# Tuning a minibinder against a DUF6275 family protein

The target is a DUF6275 family protein from Weissella confusa.

Target sequence: MDAQKFINKAKRHIEYKTDVYEDDQFVVWQSKFLQNNKALISWIGTGMILVDGVERNVDYVEATYDVDKDEFYFDWYAKEANEAVKL

Starting binder sequence: GSLEEEEEALREKYKAIEEYKEKKMEEQLKEQQPALEAHIEELKRSGMSPEEVQKEKQEMYKEREENFRESLELMRERNQERLEDALEELRKHH

Predicted starting complex, target first:
């Protein structure tokens, strides 16, 4: 899929699912792999989705367009913890 | 306070919001650098030639730079629009 078309469609779906406005979303990276589109999209603030009827906070997503199936995949992520150390 | 003082307070508020959003976007981009590197390693393991991997890597970094710049510009434009709407509302009811 055209890269800009892919990103536009992904951002609209993210807004629909999380109520995070598109203008608060940004593409961290994008690439093509075996004709499929892939991108990591983050946003300002916290989003929320339903997983099996349970609300879960989400902080970023890995979106994929599968050209063979004509399907989008969204792998939702939440930050568990992070740490910066010098050893 | 005076209209001028209230307008200045709004300008300071929206400047702080813009700086906060810029900082958050920069932090998240930096935080996700290992994920970008992991994807590049996946390309190598998929059997892509070293030349194709290097080309895709260069395109990914170029597109990231362009996308981030565009996202900052859009955020700043929307923030300015929101400030202008707030100033208009303030003047209307002052």

Every structure and binding outcome here comes from computation rather than experiment.

1. Should Glu31→Ile/Met60→Leu go into the binder? No; the pair is predicted to undermine binding severely. In the starting design, our first template, Glu31 on helix 1 forms a salt bridge with target Lys79, and Met60 on helix 2 rests against target Trp29 and Ser31. The variant has no reliable docking position, and neither substitution can be blamed alone.

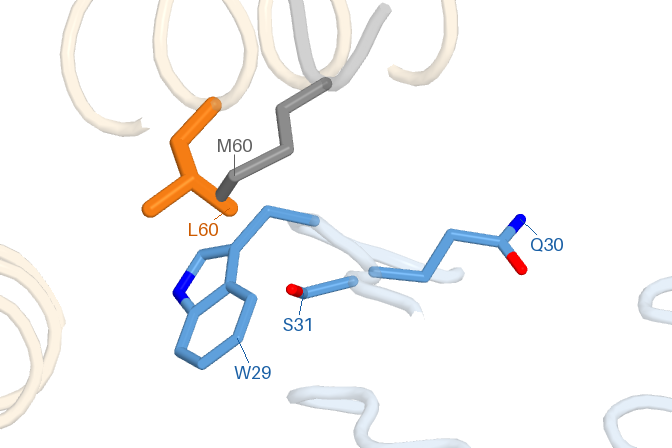
Met60→Leu beside target Trp29, Gln30 and Ser31, with the old side chain in gray, the new one in orange and target residues in blue. The close-ups each come from a single predicted structure, whose polar contacts are dashed; the text follows the consensus of the predictions, so the two can differ.

2. Which way does Arg64→Met shift affinity? Downward, according to the prediction. The template's Arg64, on helix 2, lies against target Val28. Methionine might seem a natural partner for valine, yet the modelled complex becomes uncertain, hinting that arginine supplies more than a greasy stem.

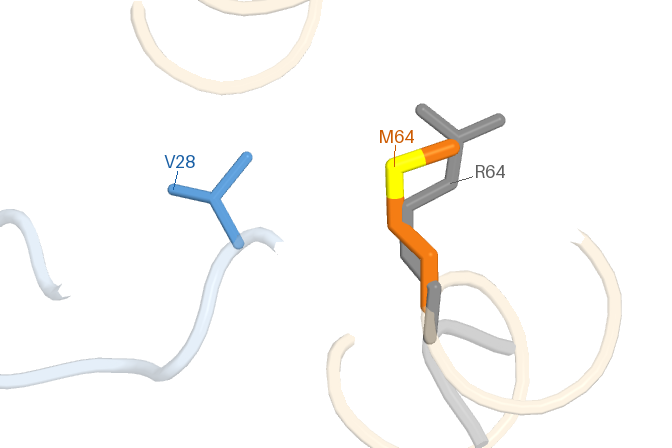
Arg64→Met beside target Val28.

3. Does Gln28→Lys improve binding? No, it is predicted to be roughly neutral, so the template stays. Gln28, on helix 1, touches target Phe26 and hydrogen-bonds to target Ser42 and the Trp43 backbone. Lysine gives up the Ser42 bond but keeps the rest and adds packing on Trp43. Another long hydrogen-bond donor can apparently do the job.

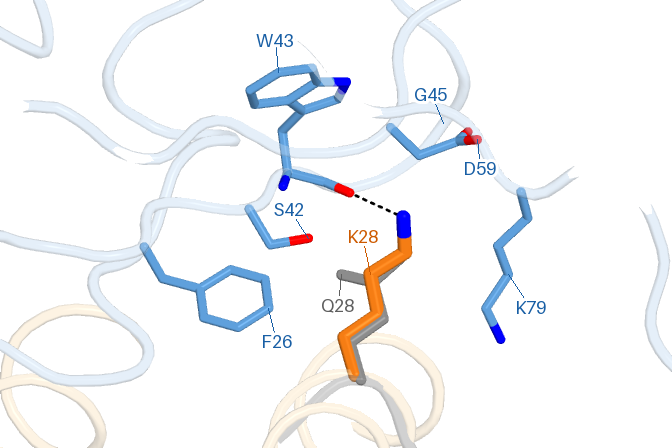
Gln28→Lys with target residues including Phe26, Ser42 and Trp43.

4. Is Ala35→Ile/Ser46→Asp worth adopting? No; it seems to weaken predicted binding. On helix 1, Ala35 only grazes target Trp29 and Leu40, whereas isoleucine reaches both and Tyr60 too. Meanwhile, Asp46 nearly loses the contact serine had with target Phe33, and binder Lys21 loses its salt bridge to target Asp24. A charge beside an aromatic ring may be costly, but the two effects cannot be separated.

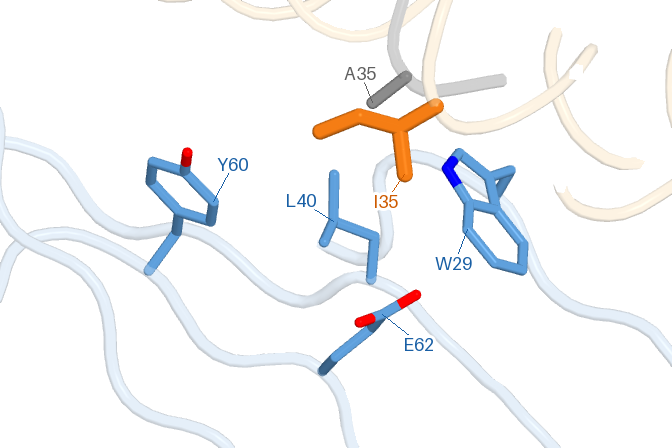
Ala35→Ile among target Trp29, Leu40, Tyr60 and Glu62.

5. Where does Ala35→Asn take affinity? Upward in the prediction, and this variant becomes the template. Asparagine makes real contact with target Leu40, which alanine hardly reaches. Binder Lys24 also settles on target Ile44, and binder His39 and Glu56 gain contacts with target Ser31, although binder Arg78 loses its salt bridge to target Asp23. Filling spare room may help seat the whole binder.

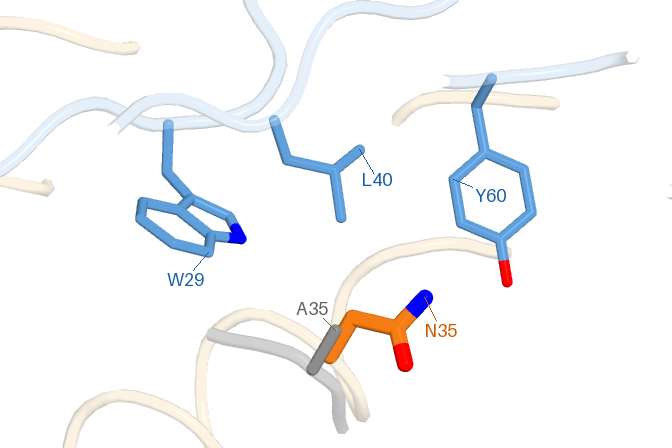
Ala35→Asn among target Trp29, Leu40 and Tyr60.

6. Does Asn35→Phe strengthen binding? No, it makes predicted binding much worse. The ring meets target Tyr60 in place of Leu40, and binder Lys24, Gln28 and His39 lose contacts with target Ile44, Ser42 and Ser31, respectively. Phenylalanine is probably too bulky for this space and nudges helix 1 out of place.

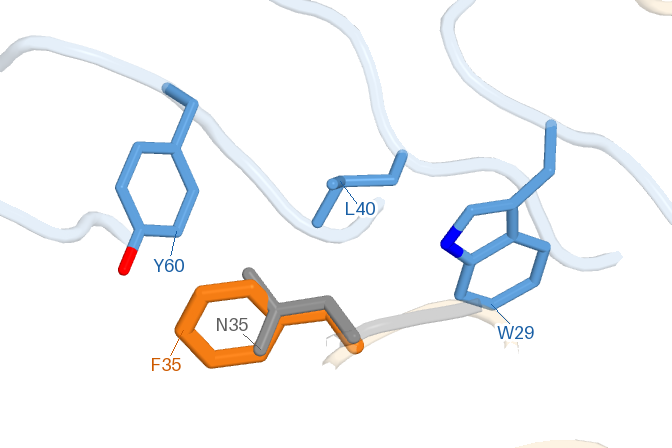
Asn35→Phe among target Trp29, Leu40 and Tyr60.

7. Should Ser46→Ile/Met60→Tyr be kept? No; expected binding falls sharply. The template's Ser46 touches target Phe33, and its Met60 lies on target Trp29 and Ser31. With both enlarged, no dependable complex emerges. Crowding is plausible at either site, though this round cannot say which.

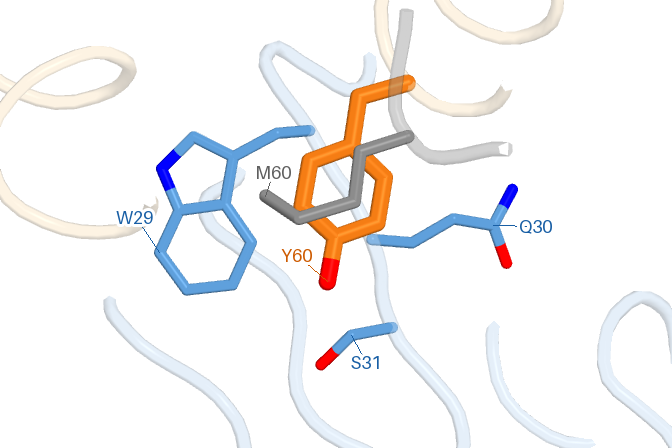
Met60→Tyr beside target Trp29, Gln30 and Ser31.

8. In which direction does Glu63→Gly move affinity? Neither; predicted affinity is about unchanged, and the template stands. Removing this helix 2 side chain ends its contact with target Gln30, and the salt bridge from binder Glu42 to target Lys38 also disappears. Neither interaction seems to carry much weight.

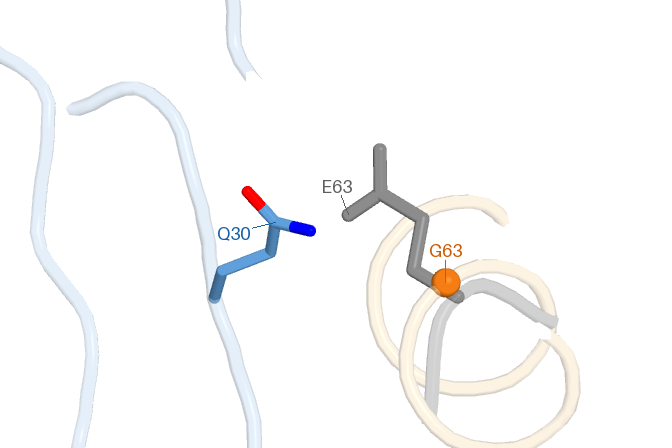
Glu63→Gly beside target Gln30.

9. Does Gln32→Ile help binding? No, the prediction is far worse. Gln32 extends from helix 1 across target Val28, Leu40 and Tyr60, but with isoleucine the binder finds no convincing placement. Despite those hydrophobic neighbors, a shorter side chain that branches near the backbone may lack the reach and polar tip this spot needs.

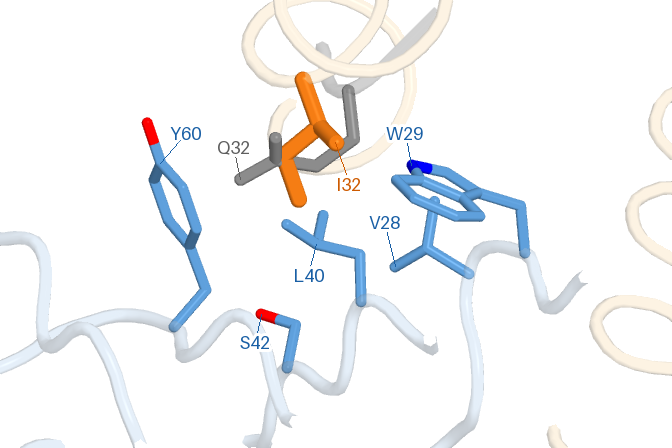
Gln32→Ile among target Val28, Trp29, Leu40, Ser42 and Tyr60.

10. Does Arg64→Leu deserve a place in the template? No; it is predicted to damage binding badly. Leucine still touches target Val28, as arginine does, but binder Lys24 leaves target Ile44, and binder His39 and Glu56 lose contacts with target Ser31. Taken with round 2, this suggests that arginine's length or charge matters in a way the Val28 contact does not explain.

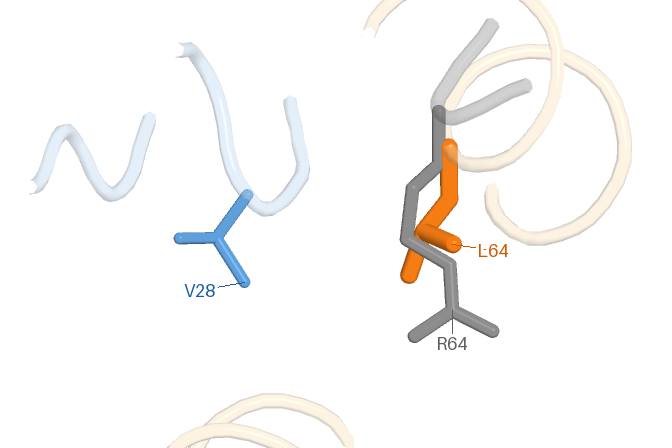
Arg64→Leu beside target Val28.

11. How does Glu31→Val shift affinity? Hardly at all in the prediction, so Glu31 stays. Valine drops the salt bridge to target Lys79 and makes no lasting contact of its own, while binder Gln28 loses its bond to the target's Trp43 backbone. The bridge looks dispensable, which casts suspicion on Met60→Leu in round 1 without proving the case.

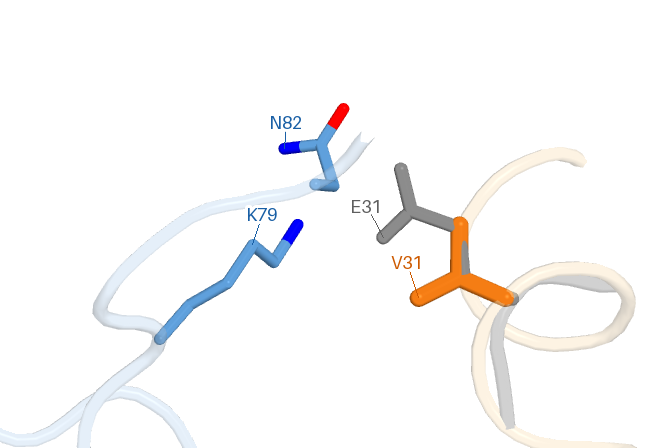
Glu31→Val near target Lys79 and Asn82.

12. Does Lys21→His/Arg64→His improve binding? No, predicted binding is much poorer, with no trustworthy docking arrangement. The template's Lys21, on helix 1, pairs with target Asp24 and leans on target Ile44, while its Arg64 covers target Val28. Histidine is shorter and mostly uncharged, so it may replace neither well. The earlier losses at position 64 mean Lys21→His need not be responsible.

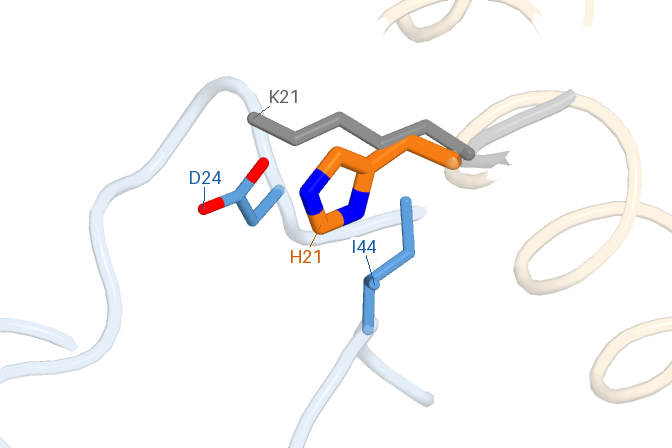
Lys21→His beside target Asp24 and Ile44, with the variant laid onto the earlier design's pose.

13. Should Leu36→Ile/Glu42→Met be carried forward? No; binding is expected to weaken. On helix 1, Ile36 keeps leucine's contact with target Trp29 and adds target Val28, but binder Arg64 loses its own hold on Val28. Met42 gives up the salt bridge to target Lys38. Isoleucine may displace the arginine, although the pairing leaves that uncertain.

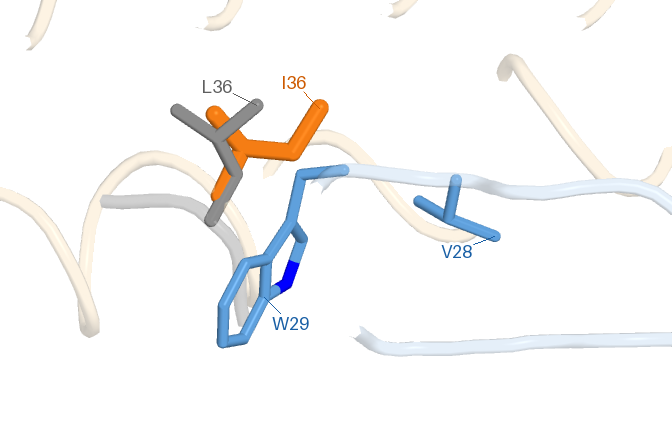
Leu36→Ile beside target Val28 and Trp29.

14. Which way does Glu42→Asp push affinity? Neither way; the prediction is about level, and the template is retained. The shorter acid loses the salt bridge to target Lys38 and finds no other stable partner. As in round 8, that bridge seems optional, so its loss probably does not explain round 13.

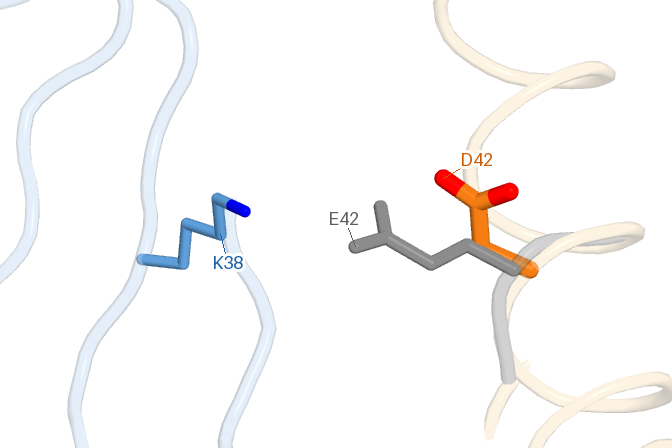
Glu42→Asp near target Lys38.

15. Does Leu36→Met strengthen binding? Yes, in the prediction, and it becomes the new template. Methionine rests on target Trp29 just as leucine does. The gains appear next door, where binder Asn35 now packs against Trp29 and hydrogen-bonds to both it and target Glu62, though binder Lys24 leaves target Ile44. The flexible methionine may let its neighbor settle more closely.

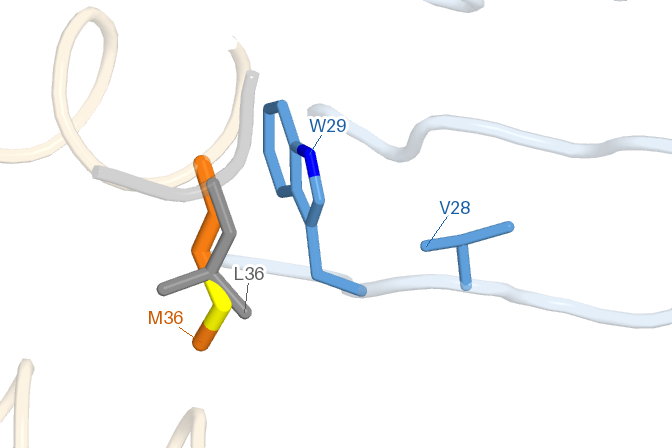
Leu36→Met beside target Val28 and Trp29.

16. Should Asn35→Leu/Met36→Leu go into the template? Yes; it boosts predicted binding and is carried forward. Leu35 gives up the hydrogen bond to target Glu62, but packs against target Leu40 and Tyr60 and bonds through its backbone to target Trp29. The restored Leu36 stays on Trp29. Binder Gln32 leaves Leu40 and Tyr60, while binder Lys24, Met25 and Leu29 gain contacts farther along helix 1. Since only position 35 differs from the round 5 template, leucine seems to suit this hydrophobic patch better than asparagine.

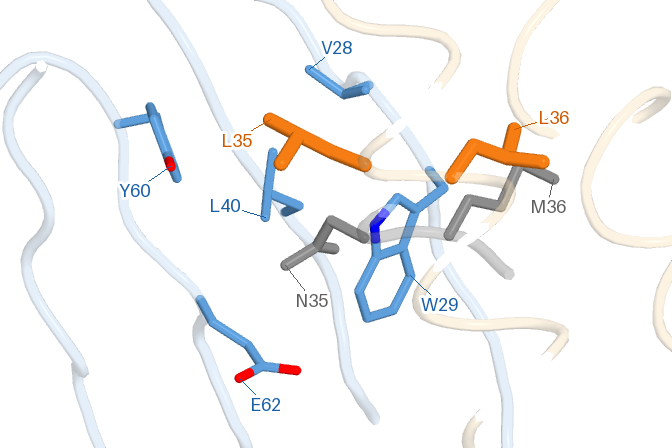
Asn35→Leu/Met36→Leu among target Val28, Trp29, Leu40, Tyr60 and Glu62.

17. What does Tyr61→Arg do to affinity? It drives predicted affinity steeply downward. Neither side chain at this helix 2 position keeps contact with the target. Yet binder Leu35 loses its bond to target Trp29, binder Glu56 its bond to the target's Lys32 backbone, and binder Met25 its contact with target Asp24. The cause looks indirect: tyrosine may help hold the binder's helices in shape.

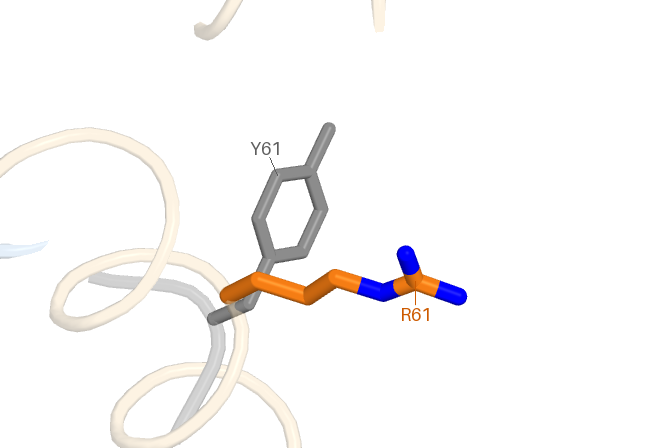
Tyr61→Arg, with no target residue close enough to be drawn.

The best design comes from round 16. Its modelled interface is confident and its predicted binding is far better than the starting design's, although the only net substitution is Ala35→Leu.

Final binder sequence: GSLEEEEEALREKYKAIEEYKEKKMEEQLKEQQPLLEAHIEELKRSGMSPEEVQKEKQEMYKEREENFRESLELMRERNQERLEDALEELRKHH

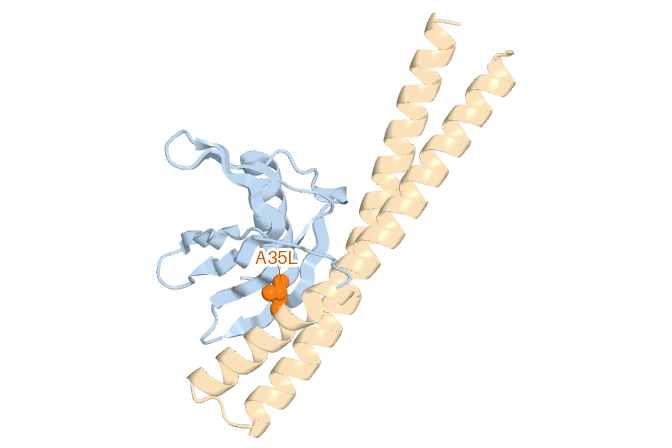
The final complex, with the target in pale blue, the binder in pale orange and the side chain that differs from the start as orange spheres.

So what does this target want? The predictions favor two helices laid along the target strand running from Phe26 to Phe33. Binder Met25, Leu29 and Phe68 cover target Phe26, while binder Leu36, His39 and Met60 gather around target Trp29. The clearest gain comes from a medium-sized side chain at binder position 35, against target Leu40 and Tyr60. Leucine does best and asparagine helps, whereas alanine seems too small and phenylalanine too large. Position 36 accepts leucine or methionine, with methionine tried only beside Asn35.

The predictions also favor long side chains with polar tips on the binder: glutamine or lysine at 28, Gln32 by target Val28 and Ser42, and Arg64 over Val28. Binder Lys21 and Arg82 complement target Asp24 and Asp23, though neither is tested alone. Binder positions 31, 42 and 63 look more forgiving.

What the predictions discourage is trading Gln32 or Arg64 for a hydrophobic residue just because the neighbors are greasy, or putting arginine in place of binder Tyr61 just because it lies away from the target. Binder Met60 and Ser46 are also safest left alone, although the evidence there comes only from paired substitutions.